Scientist: How does an antibody grip a site where greasy valines and leucines on strands lie beside acidic loops? The target is an anti-sigma factor from Actinomycetes.

Target sequence: MLATAAAAFAVGWLVRPTPPPPPLESVAVQVSDPDISATADVVPHTWGVEVKLSGSGFTAGEVYRVAVLEEDGDAAPAGAFLGTGPAELDCNLNSPVLRTDAEGFVVVDASGAVVLSSEF

Starting antibody Fv: VH: QVQLVQSGAEVKKPGASVKVSCKASGYTFDSYIINWVRQATGQGLEWMGWILPKLGYRGYAQKFQGRVTMTRNTSISTAYMELSSLRSEDTAVYYCARSTARRFFRNFAYWGQGTTVTVSS VL: QSVLTQPPSVSAAPGQKVTISCSGSSSKIGTYSVSWYQQLPGTAPKLLIYDNNERPSGIPDRFSGSKSGTSATLGITGLQTGDEADYYCGTRLGSFLTPRVFGGGTKLTVL

Here is the predicted structure of the unmutated complex.
Amino acid sequence: MLATAAAAFAVGWLVRPTPPPPPLESVAVQVSDPDISATADVVPHTWGVEVKLSGSGFTAGEVYRVAVLEEDGDAAPAGAFLGTGPAELDCNLNSPVLRTDAEGFVVVDASGAVVLSSEF
Amino acid sequence: QVQLVQSGAEVKKPGASVKVSCKASGYTFDSYIINWVRQATGQGLEWMGWILPKLGYRGYAQKFQGRVTMTRNTSISTAYMELSSLRSEDTAVYYCARSTARRFFRNFAYWGQGTTVTVSS
Amino acid sequence: QSVLTQPPSVSAAPGQKVTISCSGSSSKIGTYSVSWYQQLPGTAPKLLIYDNNERPSGIPDRFSGSKSGTSATLGITGLQTGDEADYYCGTRLGSFLTPRVFGGGTKLTVL
């Protein structure tokens, strides 16, 4: 039993195909704070668009909130992250807005002011 | 019967701040963006920024970044615009305005009566 | 920093027709809808036309709007002395951080 389980585990590692990469769509990012440097990709899912945000210059320890926006619908919150100052961060933010319905996203600081946005 | 009623005229010195209020009635305040627009004497209309009352999210025209703060109190259906470090060129009539659309304003359908702010030494 | 250009003034006699143009130096008018505002002396602006050619309730049909390419036009027929005002076109520039923009305004004089 142990040898059989170990062999199955080893074979699984050696022959298991890697999953296909998620379909990524690069989106332009506009920042209002010159200290922020960021890029974003979006992934269309059957349950909503995911925002993949990478960047630096978000004030260390400050909470930033993300929302995906539709033209005539509600702003859909997509989560939050803490700023890491000059250190690069990567975060993935889920939303219930289908890619075809999404007009873009915003990132707001603790006061609610938009510091970064993307129009799709 | 949407109405936007603004606070009264203000006279300020350079370097001071001003806070203009805009009380809304006749609609669901939380659901619609409030815009702020100003007009210097004899000049055109200049958009300053927006606030979404439901979430408190706001965006400012780049010219006013760092000097303007837009806030709201949803319990009294009131939006506020505060402009700091005032200069003589900030002398203008300040308006709040609401669009026909909930979040993405393609037009300014409803306007407050305007608030005159005079900045003089 | 108006990206929308309007003539500074127009004039015509009562009963005549005028048009006021609004043109963009970019493709923004071609992408986004145009609205028009009337500002009578000493008053707040009033929406006349939205979505290029739609009139809000209460605006008479002698006010009309159109858009073609990167240009929009406000038409006023049957001019009245009470139409003497400043007229502004307005549009959106696309992104949530992009300024909402107005033309420089056109003063209509009714002679």
């Amino acid at each position: 039993m142990l040898a059989t389980a170990a062999a199955a585990f080893a074979v699984g590692w050696l022959v298991r195909p890697t999953p296909p990469p998620p379909p990524l769509e690069s989106v332009a990012v506009q920042v209002s704070d010159p200290d922020i440097s960021a890029t974003a990709d979006v992934v269309p899912h059957t349950w909503g668009v995911e925002v993949k945000l990478s960047g630096s210059g978000f004030t260390a320890g400050e909470v930033y909130r993300v929302a995906v926006l539709e033209e005539d619908g509600d702003a859909a919150p997509a989560g939050a992250f803490l700023g890491t100052g000059p250190a690069e961060l990567d975060c993935n933010l889920n939303s219930p807005v289908l890619r075809t319905d999404a007009e873009g996203f915003v990132v707001v600081d603790a006061s609610g002011a938009v510091v970064l946005s993307s129009e799709f | 019967q949407v109405q936007l009623v603004q606070s009264g005229a203000e006279v300020k010195k350079p370097g001071a701040s001003v806070k203009v209020s805009c009380k809304a009635s006749g609609y669901t305040f939380d659901s619609y963006i409030i815009n702020w627009v100003r007009q210097a004497t004899g000049q055109g209309l200049e958009w300053m920024g927006w606030i979404l009352p439901k979430l408190g999210y706001r965006g400012y025209a780049q010219k006013f970044q760092g000097r303007v703060t837009m806030t709201r109190n949803t319990s009294i259906s009131t939006a506020y615009m505060e402009l700091s470090s005032l200069r003589s060129e900030d002398t203008a009539v300040y308006y709040c305005a609401r669009s026909t659309a909930r979040r993405f304003f393609r037009n300014f359908a409803y306007w407050g009566q305007g608030t005159t702010v005079t900045v003089s030494s | 920093q108006s990206v929308l250009t309007q003539p500074p003034s127009v004039s015509a006699a009562p009963g005549q027709k005028v048009t006021i143009s609004c043109s963009g130096s970019s493709s923004k008018i071609g992408t986004y809808s145009v609205s028009w505002y009337q500002q009578l002396p000493g008053t707040a602006p009033k929406l006349l036309i939205y979505d290029n050619n739609e009139r809000p309730s209460g605006i008479p049909d002698r006010f009309s709007g159109s858009k073609s390419g990167t240009s929009a036009t406000l038409g006023i027929t049957g001019l009245q002395t009470g139409d003497e005002a400043d007229y502004y076109c307005g549009t959106r520039l696309g992104s949530f951080l992009t300024p909402r923009v107005f033309g420089g305004g056109t003063k209509l004089t009714v002679l």

Colleague: Every structure and binding effect here is computed, not measured. Numbering is sequential along each chain; antibody residues are marked heavy or light, and the rest are the target's.

Scientist: Light Phe96 in CDR-L3 rests against Leu69, Gly104 and Val106. How would mutating it to Leu change the interaction?

Colleague: Little change is predicted, so the start remains the running best. Leucine retains only Leu69 of those partners but adds a backbone hydrogen bond to Ser117, which may compensate.

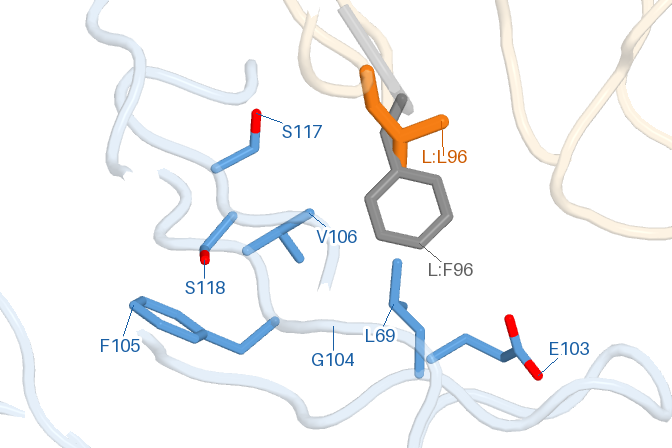
Light Phe96 to Leu near Leu69, Val106 and Ser117, with the old side chain gray, the new orange and target residues blue. Only one of the repeated predictions is pictured each time, with dashes for its possible hydrogen bonds; the text follows the consensus of the predictions, so the two can differ.

Scientist: Heavy Gly56 in CDR-H2 grazes Ser111 and Gly112. Would an Asn mutant bind weaker or stronger?

Colleague: Weaker, by prediction. No reliable pose emerges to explain it, though the loop may need glycine's backbone freedom.

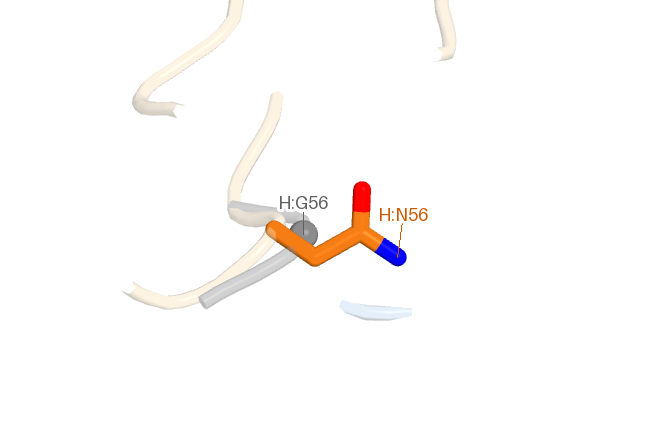
Heavy Gly56 to Asn, with no target residue close enough to draw.

Scientist: Heavy Arg58 pairs backbones with Gly112 and Val114 and hydrogen-bonds to Ser111's backbone; heavy Arg106 in CDR-H3 brushes Glu71. Heavy Arg58 to Ile with heavy Arg106 to Tyr: keep, cut or indifferent?

Colleague: Indifferent; predicted binding is flat, so neither carries forward. The backbone pairing survives and tyrosine bonds to Glu119. That may offset losing the Ser111 bond, heavy Phe104's contact with Leu69 and light Ser95's backbone bond to Glu119.

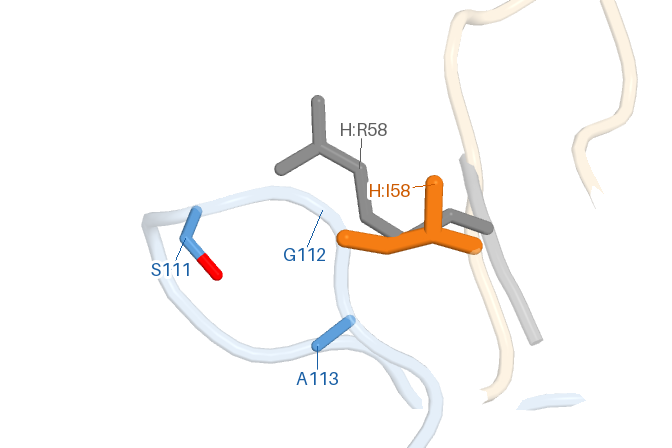
Heavy Arg58 to Ile beside Ser111, Gly112 and Ala113.

Scientist: Heavy Tyr57 lies against Val106 and Val108, and heavy Phe104 against Leu69. What would heavy Tyr57 to Gly with heavy Phe104 to Tyr do?

Colleague: Greatly weaken predicted binding, leaving no dependable pose. Removing the ring that covers the valines is a plausible cause, but the mutations aren't separated.

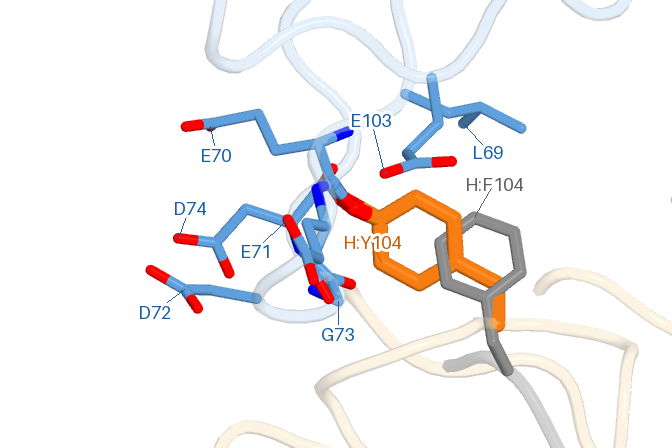
Heavy Phe104 to Tyr near Leu69, Glu71 and Glu103.

Scientist: Would heavy Phe104 to Asp alone, at that Leu69 contact, bind weaker or stronger?

Colleague: Weaker is the expectation. Its placement is uncertain, but a carboxylate probably suits neither leucine nor the acidic residues nearby.

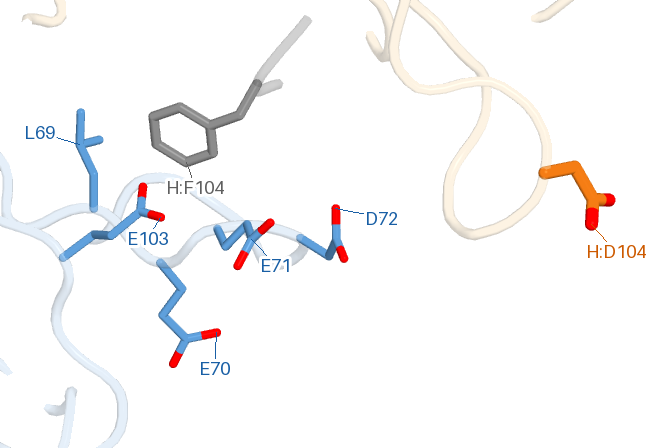
Heavy Phe104 to Asp, laid onto the earlier design's pose, near Leu69, Glu71 and Glu103.

Scientist: Your call on light Phe96 to Arg, replacing the ring over Leu69, Gly104 and Val106?

Colleague: Cut; computed binding worsens sharply. There is no trustworthy pose, and I suspect a charge is costly to bury on that nonpolar patch.

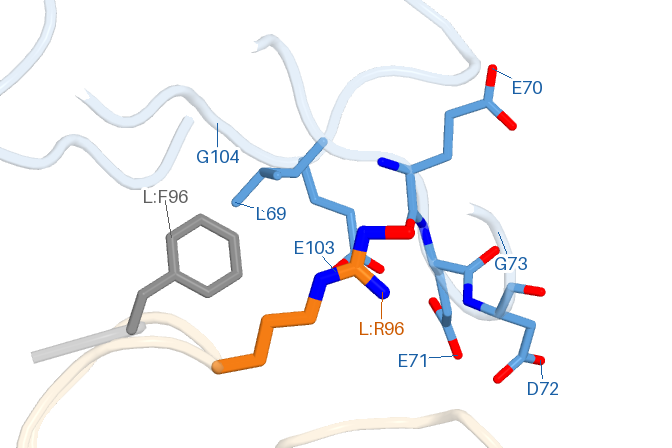
Light Phe96 to Arg near Leu69, Glu103 and Gly104.

Scientist: How would heavy Tyr57 to Glu, over Val106 and Val108, change the interaction?

Colleague: It is predicted to weaken it severely. The complex has no well-defined arrangement, presumably because valines offer a carboxylate nothing in return for the water it sheds.

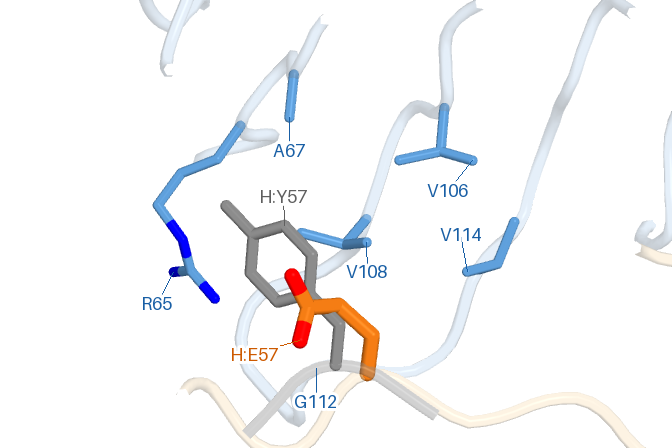
Heavy Tyr57 to Glu near Ala67, Val106 and Val108.

Scientist: Heavy Arg58 runs along the stretch from Ser111 to Val114. Would a Lys mutant bind weaker or stronger?

Colleague: Stronger, the predictions say, and it becomes the running best. Lysine preserves the hydrogen bonds and the packing against Gly112 and Ala113, while heavy Leu55 gains contact with Ala75. A slimmer cation may let the loop settle better, though its own contacts don't explain the gain.

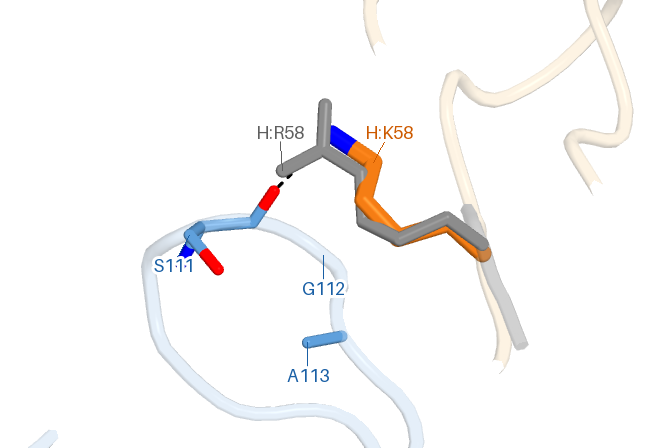
Heavy Arg58 to Lys beside Ser111, Gly112 and Ala113.

Scientist: In that design, heavy Arg102 in CDR-H3 forms a salt bridge with Asp74, touches Asp72 and bonds to its backbone. Heavy Arg102 to Lys: keep, cut or indifferent?

Colleague: Indifferent; modelled binding is level, so arginine stays. Lysine only skims Asp72, while light Phe96 gains a backbone bond to Glu119. The salt bridge may be worth little, as exposed ones often are.

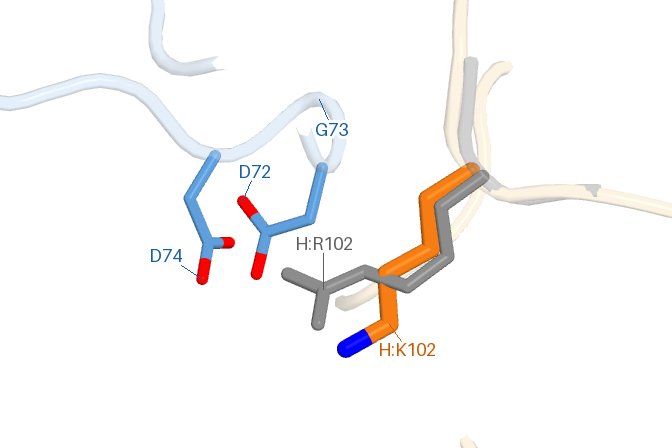
Heavy Arg102 to Lys beside Asp72, Gly73 and Asp74.

Scientist: Light Ser95 touches Glu119 and makes a backbone bond to it. What would light Ser95 to Tyr do, together with heavy Arg102 to Lys?

Colleague: Likely nothing to predicted binding, so neither is adopted. Lysine leans on Asp72, and tyrosine contacts Glu119 without the hydrogen bond. Both positions seem fairly tolerant.

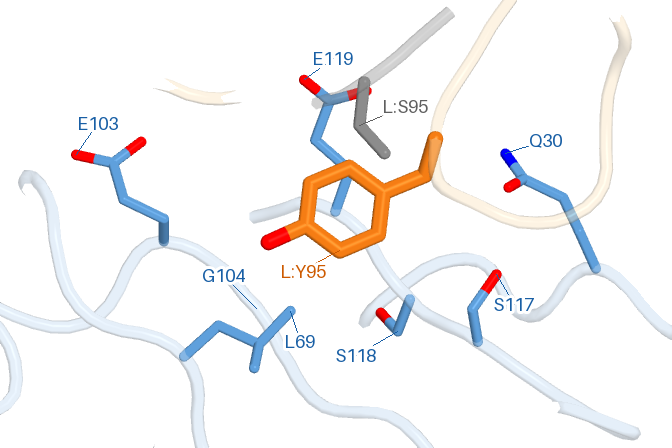
Light Ser95 to Tyr near Gln30, Ser117 and Glu119.

Scientist: Light Leu97 now scarcely reaches Ser117. Would light Leu97 to Asp, with heavy Arg102 to Pro at the Asp72 and Asp74 contact, bind weaker or stronger?

Colleague: Far weaker, as computed. Aspartate touches Val114 and bonds to Ser117; proline touches Asp72 and pairs backbones with Gly73. However, that position's salt bridge goes, as does heavy Leu55's contact with Ala75. Proline could strain its loop, or aspartate could be costly to bury; neither can be singled out.

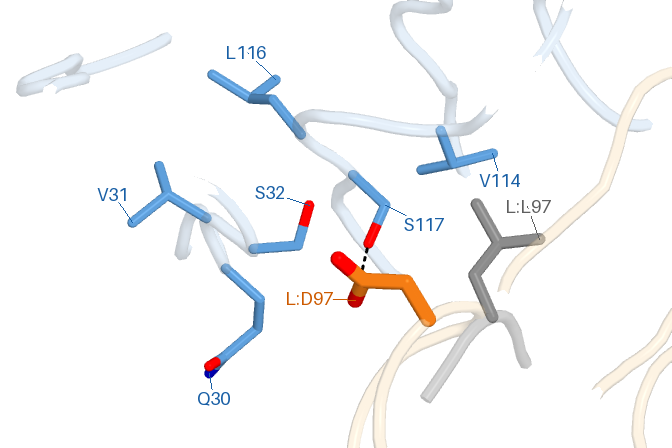
Light Leu97 to Asp near Val114 and Ser117, with the old binder laid onto the new pose.

Scientist: Heavy Lys54 forms a salt bridge with Asp74, and heavy Tyr57 covers Val106 and Val108. How would heavy Lys54 to Arg with heavy Tyr57 to Gln change things?

Colleague: Predicted binding falls steeply, with no credible pose. Since arginine preserves the charge, I suspect the missing ring, consistent with the other heavy Tyr57 mutants, though this pair doesn't isolate it.

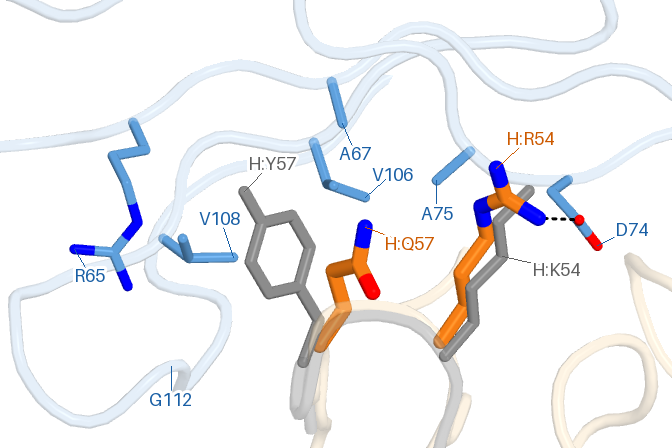
Heavy Tyr57 to Gln and heavy Lys54 to Arg near Asp74, Val106 and Val108.

Scientist: Light Ser95 meets Glu119, and light Phe96 now sits against Leu69, Glu103 and Gly104. Light Ser95 to Asn with light Phe96 to Arg: keep or cut?

Colleague: Cut; expected binding worsens. Yet asparagine bonds to Ser117 and Glu119, while arginine touches Leu69 and Glu71, bonds to Glu70's backbone and forms a salt bridge with Glu103. These polar contacts apparently cannot replace nonpolar packing, which fits the earlier arginine mutant here.

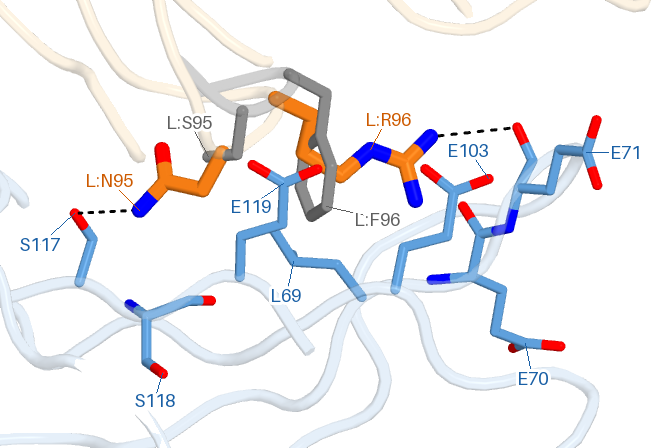
Light Phe96 to Arg and light Ser95 to Asn near Leu69, Glu103 and Glu119.

Scientist: Heavy Ala101 has no lasting target contact, and light Thr98 just brushes Gln30. Would heavy Ala101 to Lys with light Thr98 to Asn bind weaker or stronger than the running best?

Colleague: Stronger, by prediction, so both are kept. Lysine only grazes Asp72, and asparagine has no steady partner. Light Phe96 gains a backbone bond to Glu119, while heavy Leu55 loses Ala75. Extra positive charge near the acidic loop may help, but the contacts don't settle the cause or which mutation matters.

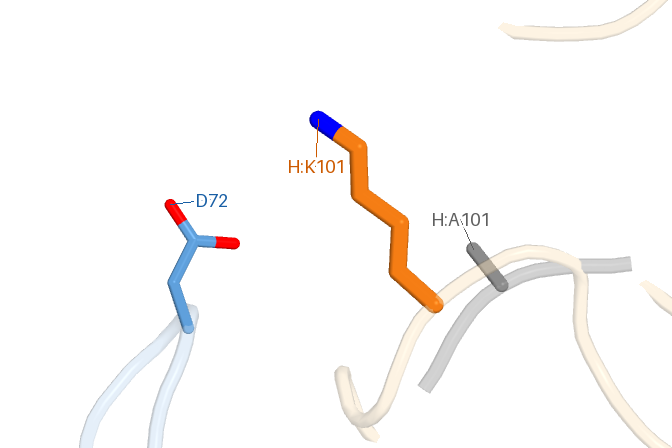
Heavy Ala101 to Lys near Asp72.

Scientist: Which design is best overall?

Colleague: The one carrying heavy Arg58 to Lys, heavy Ala101 to Lys and light Thr98 to Asn. It is predicted to bind far better than the start, with moderate confidence in the modelled interface.

Its sequence: VH: QVQLVQSGAEVKKPGASVKVSCKASGYTFDSYIINWVRQATGQGLEWMGWILPKLGYKGYAQKFQGRVTMTRNTSISTAYMELSSLRSEDTAVYYCARSTKRRFFRNFAYWGQGTTVTVSS VL: QSVLTQPPSVSAAPGQKVTISCSGSSSKIGTYSVSWYQQLPGTAPKLLIYDNNERPSGIPDRFSGSKSGTSATLGITGLQTGDEADYYCGTRLGSFLNPRVFGGGTKLTVL

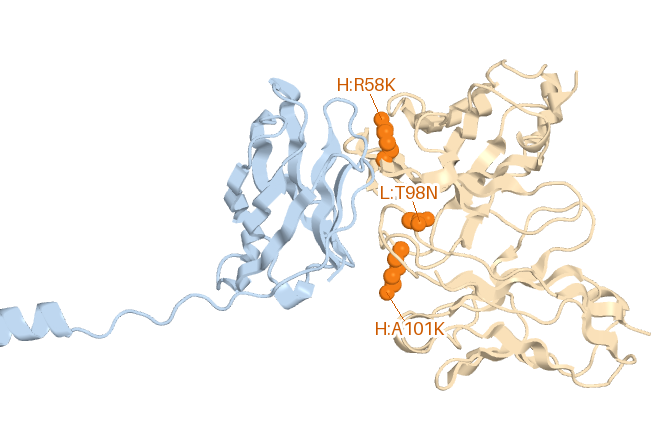
The whole final complex, with the target pale blue, the binder pale orange and side chains that differ from the start as orange spheres.

Scientist: What does this target want from a binder?

Colleague: The predictions favor nonpolar cover for its strands: heavy Tyr57 on Ala67 and Val108, heavy Phe104 on Leu69, and light Phe96, where leucine also serves, on Leu69 and Val106. Heavy Trp50 and light Leu97 add packing against Val114. Heavy position 58 pairs backbones with Gly112 and Val114, and lysine fares best of the residues tried there.

Around that core they favor positive side chains, with heavy Lys54 and heavy Arg102 at Asp74 and heavy Arg106 at Glu103, although those arginines appear replaceable. They argue against replacing heavy Gly56 with Asn, combining proline at heavy 102 with aspartate at light 97, removing heavy Tyr57's ring, or putting charge on the nonpolar patch, even with a salt bridge within reach.